The target was an Lsr2 family protein, one of the DNA-binding proteins that organize the chromosome in actinomycetes.

Target sequence: MATKTFTELVDDLDGSKADLTVSFSLEGVDYEIDLSNAHVEELHADMTKWIVAARRVGGRARRSSRTPSSAKETAKIRKWALENNYNVSDRGRIAAEVREAYYAAHEG

Starting design, a three-helix minibinder of 82 residues: SKESDERRKEFLELLDDVIDEAEEVMDLMEENGVDEDAAENFYDFIINMVLTAYAQGSSLETIRRTFRRVVETAEKILEERQ

In silico complex, binder last:
């Protein structure tokens, strides 16, 4: 007997169809939530109002002053990685091998 | 695959537009007194949001709509600071 199984993402807030899984971290704890497009838009908009008002005190922004990478440079590397079929990592991180490949391709 | 390659090409065009608009948002943030590091962090947030949605298979229309809402929210907040 042949069977076919379908799995459907369900919006964690209201049980409707989910379209995307969003990852975020708060106070050092990682979360994932399955959301419809409307709730994804809402979550990102809600986070925007906090992020615009917040100051960055650690992580990536603090490290950029000692490396050639900036937010714009990081975007160039990630776009290049996508153009060259590298896996673009989640959570905004660029794998070291991707970064090394980018600079090797763009430096003599 | 050919279909995957075409989706990637279309997304890369969208990403170019996103990058240009996100740079304009950074300029707006700095004009409104937002610290340079915070503006860069928000730029990175936008780019990561778009790339993550793409990697998870979101339609380009959905990605564009979410990006637009994020930008509009930022602009609204910046206007309230004036």
């Amino acid at each position: 007997m042949a069977t076919k199984t379908f799995t459907e993402l369900v919006d964690d807030l209201d049980g409707s169809k989910a379209d995307l899984t969003v990852s975020f971290s708060l106070e050092g704890v990682d979360y994932e939530i399955d959301l419809s497009n409307a709730h994804v838009e809402e979550l990102h908009a809600d986070m925007t109002k906090w992020i615009v008002a917040a100051r960055r005190v650690g992580g990536r922004a603090r490290r950029s002053s000692r490396t050639p990478s900036s937010a714009k440079e990081t975007a160039k590397i990630r776009k290049w990685a996508l153009e060259n079929n590298y896996n673009v990592s989640d959570r905004g991180r660029i794998a070291a091998e991707v970064r090394e490949a980018y600079y090797a391709a763009h430096e003599g | 695959s050919k279909e995957s390659d075409e989706r990637r090409k279309e997304f890369l065009e969208l990403l170019d537009d996103v990058i240009d608009e996100a740079e304009e948002v950074m300029d707006l943030m700095e004009e409104n007194g937002v610290d340079e590091d915070a503006a860069e962090n928000f730029y990175d947030f936008i780019i990561n949001m778009v790339l993550t949605a793409y990697a998870q298979g979101s339609s380009l229309e959905t990605i564009r709509r979410t990006f637009r809402r994020v930008v509009e929210t930022a602009e609204k907040i910046l206007e309230e600071r004036q």

The site comprised the target's helical stretch from Asn37 to Val52, the strand residues Asp19 to Thr21, and the loop residues Ala54 and Arg56. Every structure and outcome here was computed, not measured. All mutations were in the binder, and each mutant was built from, and compared with, the best design so far.

The starting design could not be placed reliably on the target, so its residues had no identifiable partners. The first mutant combined Glu40→Asp in helix 2 with Thr73→Ala in helix 3. It was computed to be unfavorable, and its placement remained uncertain.

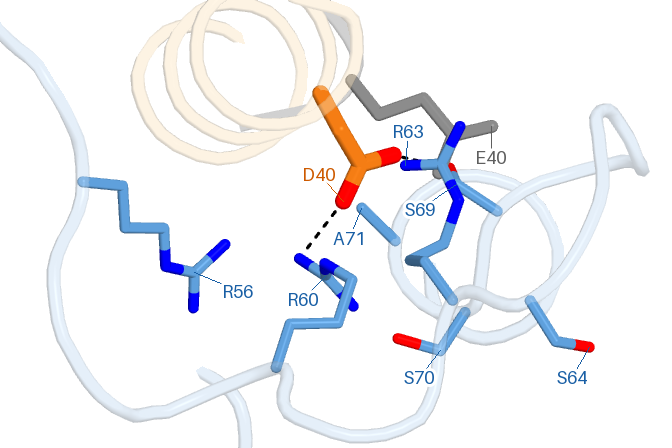
Glu40→Asp near target Arg56, Arg60 and Ala71, with the old side chain gray, the new one orange and target residues blue. Dashes in these pictures mark polar contacts in a single prediction; the text goes by what most predictions agree on, which may be fewer bonds.

Tyr43→Phe and Tyr54→Ile removed two hydroxyl groups from helix 2. Predicted affinity fell, with no dependable structure to explain why.

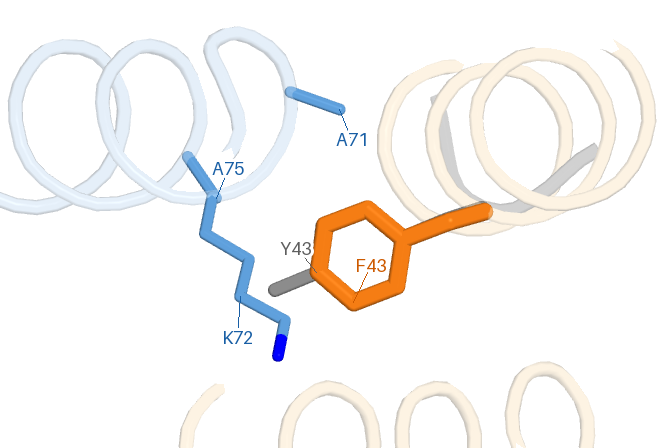
Tyr43→Phe with target Ala71, Lys72 and Ala75.

Leu12→Met in helix 1 and Ala74→Val in helix 3 kept both positions hydrophobic. The calculation disfavored the pair, and the binder still had no settled position.

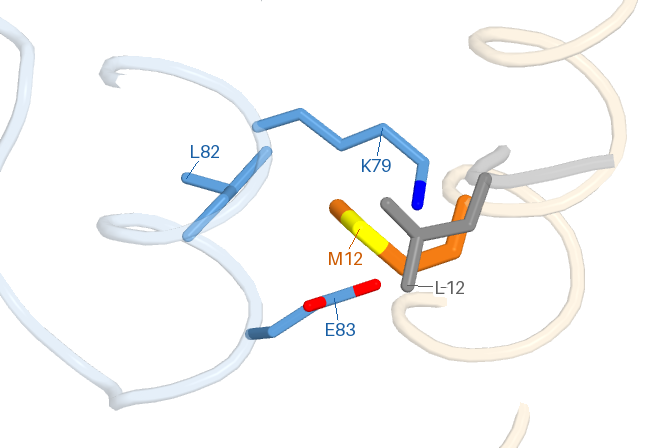
Leu12→Met with target Lys79, Leu82 and Glu83.

Arg8→Ile removed a charge from helix 1, while Phe42→Arg added one to helix 2. This was predicted to impair binding and again gave no trustworthy interface.

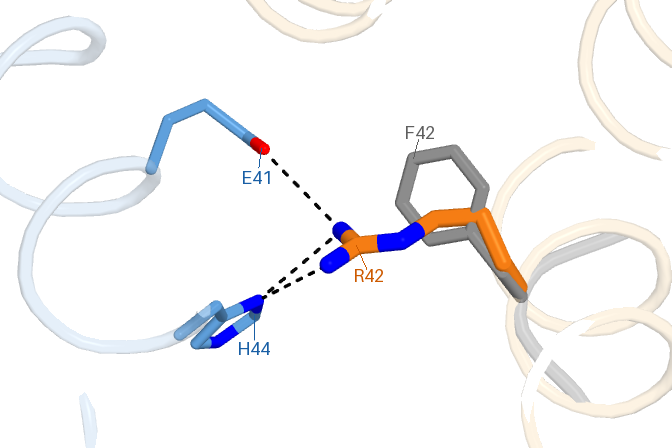
Phe42→Arg with target Glu41 and His44, the old binder overlaid on the new pose.

Thr73→Gln and Ala74→Leu enlarged neighboring side chains in helix 3 of the starting design. Predicted affinity rose, and both were carried forward. The binder now had a defined position, with Gln73 against the target's Ala45 and Thr48, and Leu74 against that same threonine. Leucine may have supplied nonpolar surface that alanine and valine could not, although it was never tested alone.

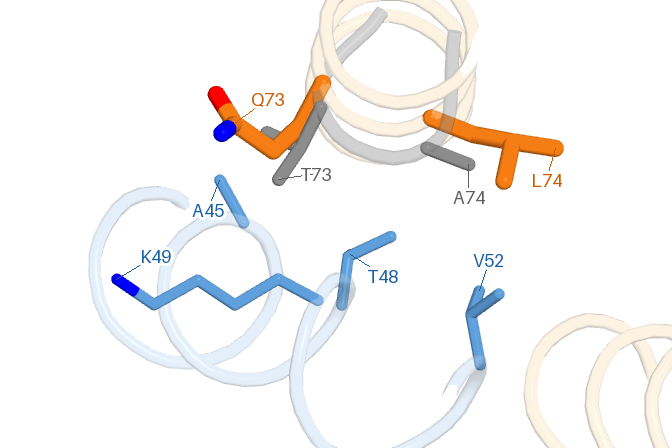
Thr73→Gln and Ala74→Leu with target Ala45, Thr48, Lys49 and Val52.

Next came Met49→Phe, where methionine had touched target His44, and Gln73→Ala, at the contact with target Ala45 and Thr48. The mutant was computed to be favorable and became the best design so far. Phe49 reached the target's Leu20 and Val40 as well as His44, suggesting that a broad ring suited this hydrophobic patch. Ala73 kept the glutamine's partners, so a long side chain seemed unnecessary there. Binder Asn41 also gained a hydrogen bond to the backbone of target Ile51.

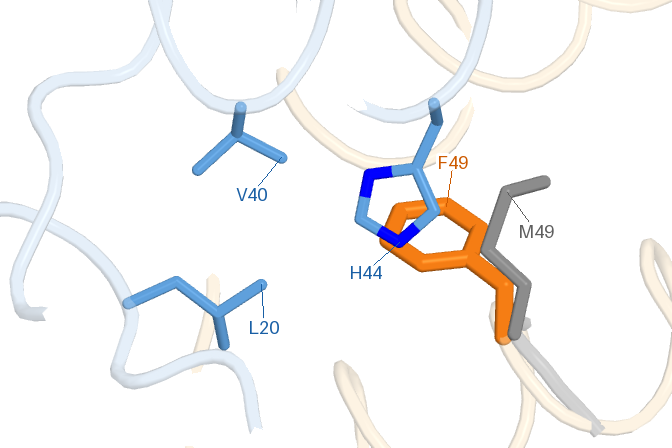
Met49→Phe with target Leu20, Val40 and His44.

Arg8→Lys altered a residue that grazed target Leu82, Glu83 and Asn85, and Ala38→Gly one that rested on target Val52. The calculation favored this pair, and both were kept. Lys8 hydrogen-bonded to the target's Asn85 and Leu82 backbone. Gly38 only brushed the target, but binder Val34 now met Val52, and binder Asp37 engaged target Arg55 and the Arg56 backbone. Removing the methyl group may have let this region settle closer.

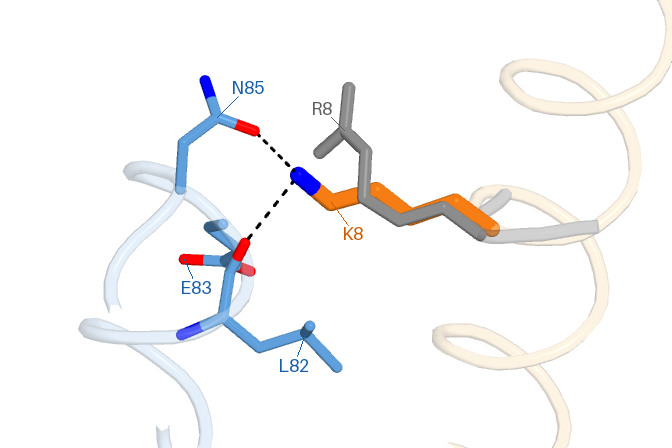
Arg8→Lys with target Leu82, Glu83 and Asn85.

Ala53→Leu enlarged a residue lying against target Leu20, while Arg65→Lys replaced a salt-bridge partner of target Glu41. Predicted affinity fell sharply. Leu53 made only glancing contact despite its size, and Lys65 stayed beside Glu41 without the salt bridge. Position 53 may have had little room, and lysine may have lacked the reach and hydrogen-bonding geometry of arginine.

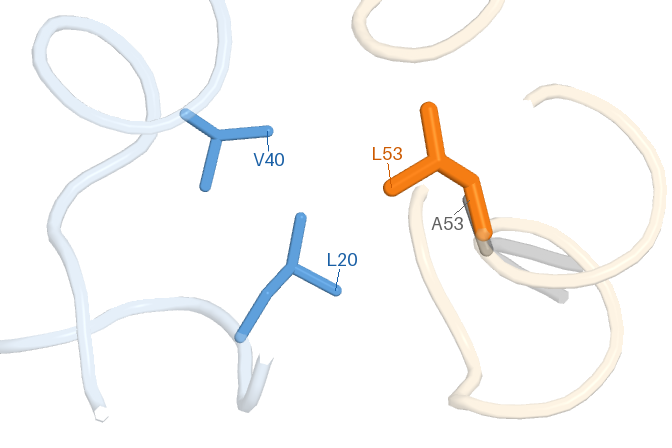
Ala53→Leu with target Leu20 and Val40.

Gln56→Leu was paired with Arg65→Glu. The glutamine had touched target Leu20 and hydrogen-bonded to the Thr21 backbone, and the arginine had paired with target Glu41. These mutations were predicted to impair binding severely. Leu56 could not form the hydrogen bond, and Glu65 lost steady contact, probably repelled by the like charge of Glu41.

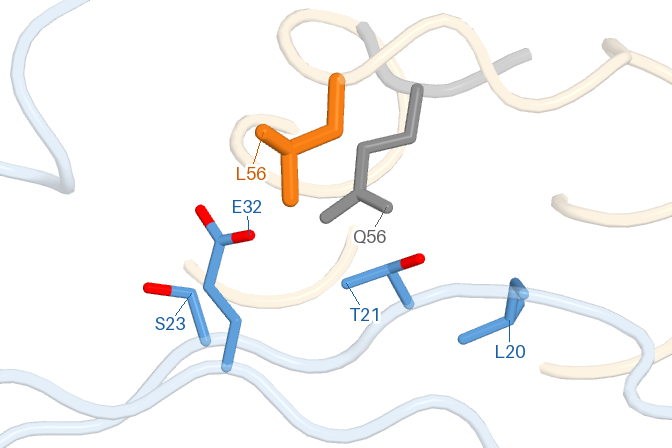
Gln56→Leu with target Leu20 and Thr21.

Lys8→Met removed the amine that bonded to target Leu82 and Asn85, and Thr52→Asn changed a residue with no regular partner. Predicted affinity was essentially unchanged, so neither was adopted. Met8 still touched Leu82, while Asn52 skimmed target Thr21 and Asp90. The lysine's hydrogen bonds were apparently dispensable, or were offset by new contacts from helix 1.

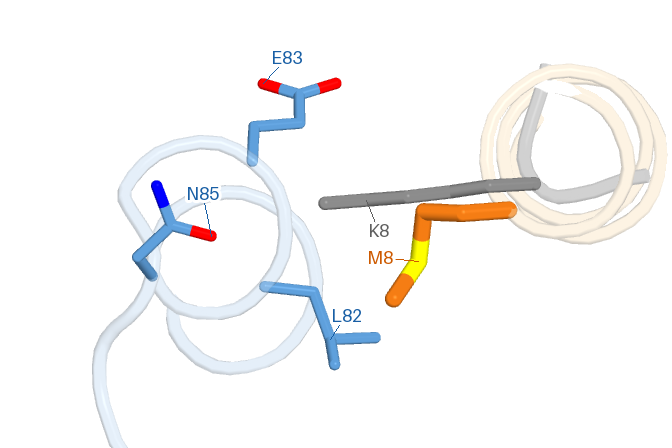
Lys8→Met with target Leu82, Glu83 and Asn85.

In Leu15→Ile with Phe45→Asp, the leucine had contacted target Lys79, and the phenylalanine had covered target His44, Met47 and Ile51. The result was computed to be strongly unfavorable, and the binder could no longer be placed reliably. The likelier cause was Asp45, which would put a charge on a largely nonpolar surface.

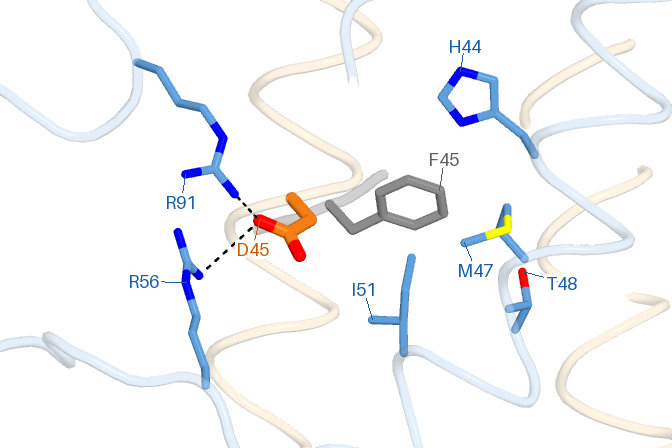
Phe45→Asp with target His44, Met47 and Ile51.

Glu40→Asp returned, this time with Ala73→Pro. The old residues had touched target Ala71 and Ala45, respectively. The calculation heavily disfavored the combination. Asp40 formed a salt bridge with target Arg66, but Pro73 made no lasting contact. Proline cannot donate a backbone hydrogen bond and may have distorted helix 3.

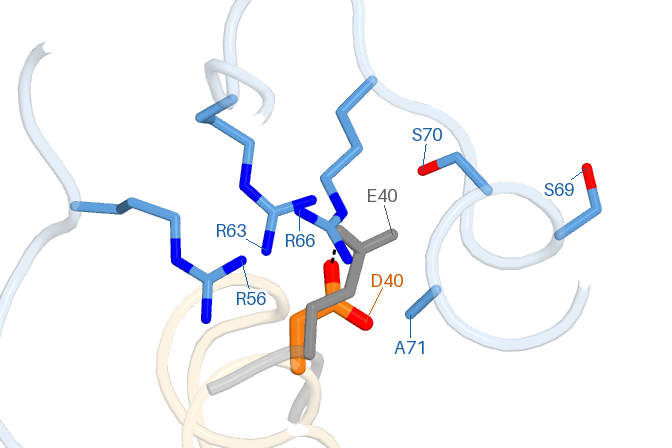
Glu40→Asp with target Arg56, Arg66 and Ala71.

Asn41→Trp and Val70→Tyr introduced two large rings. Asparagine had hydrogen-bonded to target Arg56 and to the backbone of target Ile51 and Ala54, while valine had sat against target His44. Predicted affinity dropped steeply, and no dependable placement remained. Tryptophan probably could not reproduce the amide's bonds, and either ring may have crowded the interface.

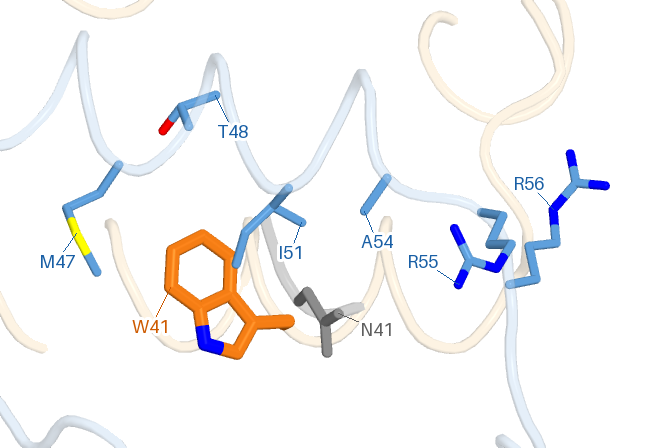
Asn41→Trp with target Ile51, Ala54 and Arg56.

Leu12→Phe enlarged a residue touching target Leu82 and Glu83, and Arg65→Ala cut back the partner of target Glu41. This mutant was predicted to impair binding. Phe12 additionally reached target Lys79, but Ala65 hardly met Glu41. Every replacement of Arg65 had thus lost the salt bridge and fared worse, which pointed to a need for arginine, although each came with a second mutation.

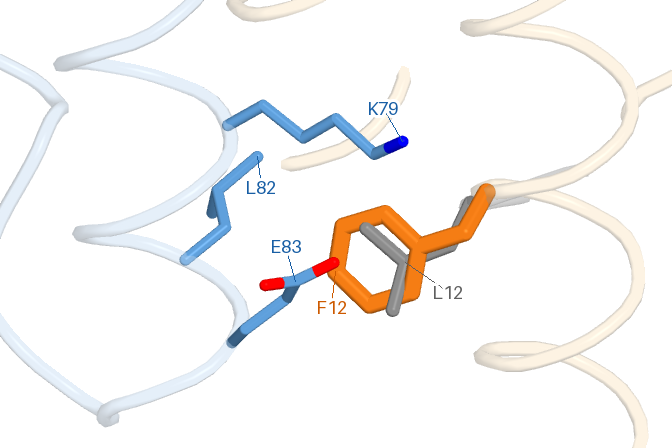
Leu12→Phe with target Lys79, Leu82 and Glu83.

Glu40→Gln neutralized the residue beside target Ala71, and Ala55→Arg lengthened one that grazed target Ser89. The pair was computed to be unfavorable. Gln40 kept its contact and Arg55 gained a salt bridge with target Asp90, but binder Asp37 lost its hold on target Arg55 and Arg56. An exposed salt bridge may have been worth too little to offset the losses.

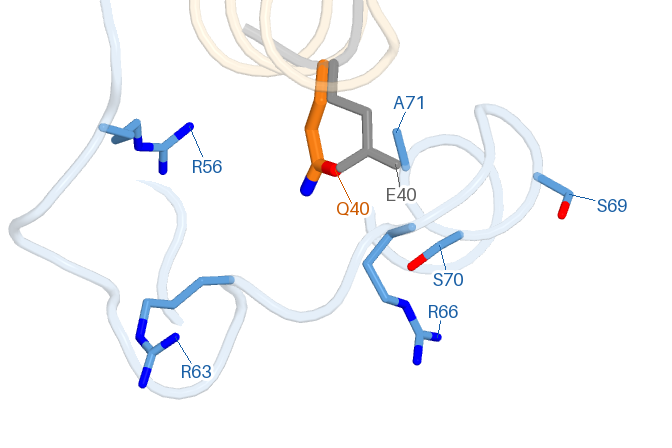
Glu40→Gln with target Arg56, Arg66 and Ala71.

Leu51→Glu replaced a residue lying against target Arg78, while Thr62→Ala removed a hydrogen bond to target Asn37. The mutant was predicted to improve binding, and both mutations were retained. Glu51 had no steady partner, Ala62 only skimmed Asn37, and binder Lys8, Met26 and Val34 lost contacts too. These changes did not explain the gain.

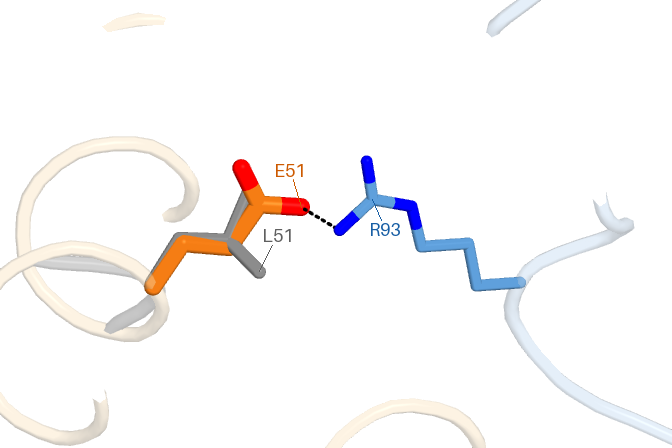
Leu51→Glu with target Arg93, the old binder overlaid on the new pose.

Glu23→Tyr changed a helix 1 residue without a regular partner, and Val70→Ile added a carbon next to target His44. The calculation showed no clear preference, and the best design so far stood. The binder shifted, with Tyr23 meeting target Ala71 and Ile70 still touching His44. Position 70 seemed to tolerate this modest enlargement.

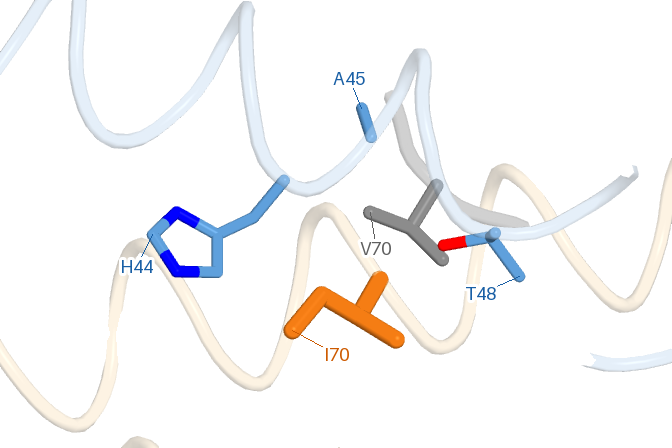
Val70→Ile with target His44, Ala45 and Thr48.

Tyr54→Phe altered a residue with no steady target contact, and Ser58→Met a loop residue that brushed target Asp19 and Leu20. Predicted affinity stayed about level, and neither was kept. Phe54 remained unengaged, while Met58 lay against target Leu20, Asn37 and Val40. A flexible loop side chain may have lost as much in freedom as it gained in contact.

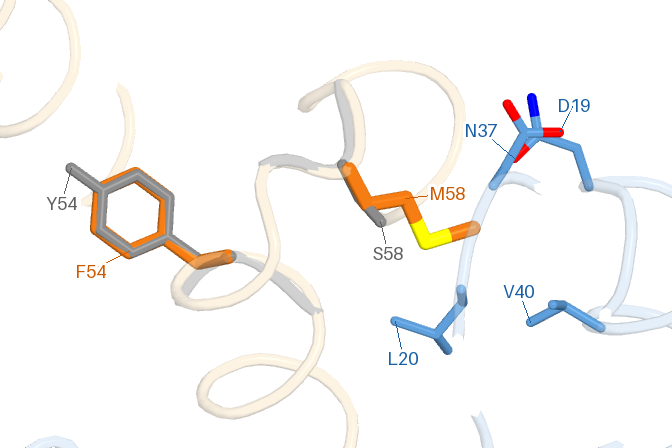
Ser58→Met and Tyr54→Phe with target Asp19, Leu20, Asn37 and Val40, the old binder overlaid on the new pose.

The best design overall carried Arg8→Lys, Ala38→Gly, Met49→Phe, Leu51→Glu, Thr62→Ala, Thr73→Ala and Ala74→Leu. The calculation favored it far above the start and modelled its interface with confidence.

Final sequence: SKESDERKKEFLELLDDVIDEAEEVMDLMEENGVDEDGAENFYDFIINFVETAYAQGSSLEAIRRTFRRVVEALEKILEERQ

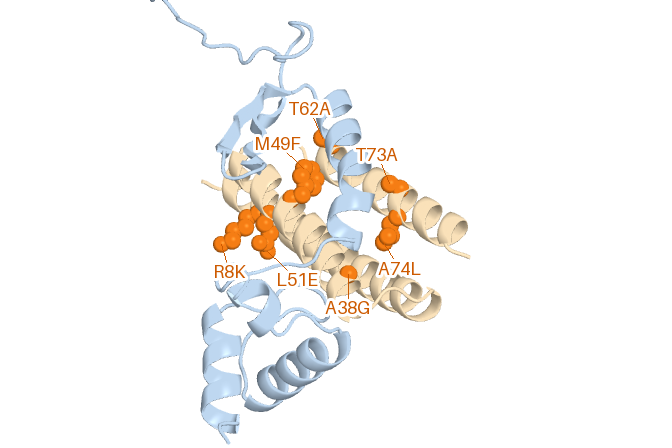
The final complex, with the target pale blue, the binder pale orange and side chains that differ from the start as orange spheres.

The predictions favored an interface carried by binder helices 2 and 3, though paired mutations left individual contributions uncertain. Its center was hydrophobic: Phe45 covered target His44, Met47 and Ile51, and Phe49 covered target Val40 and His44. Small or medium nonpolar side chains surrounded these rings, with Ala53 at target Leu20, Val70 at target His44, Ala73 at target Ala45 and Thr48, Ile77 at target Thr48 and Lys49, and Met29 at target Val52. Leucine at binder position 74 accompanied the first defined placement, although it was not among the final contacts.

At the edges, the predictions favored polar side chains with specific partners. The amide of binder Asn41 bonded to the target backbone at Ile51 and Ala54, and that of Gln56 to the backbone at Thr21. Binder Arg65 and Arg69 formed salt bridges with target Glu41, as binder Asp44 did with target Arg56. The disfavored mutants suggested avoiding a charge at binder position 45, bulky residues at 41 and 53, a large ring at 70, proline at 73, and the loss of Gln56 or Arg65. Extra contacts at the periphery did not by themselves raise predicted affinity.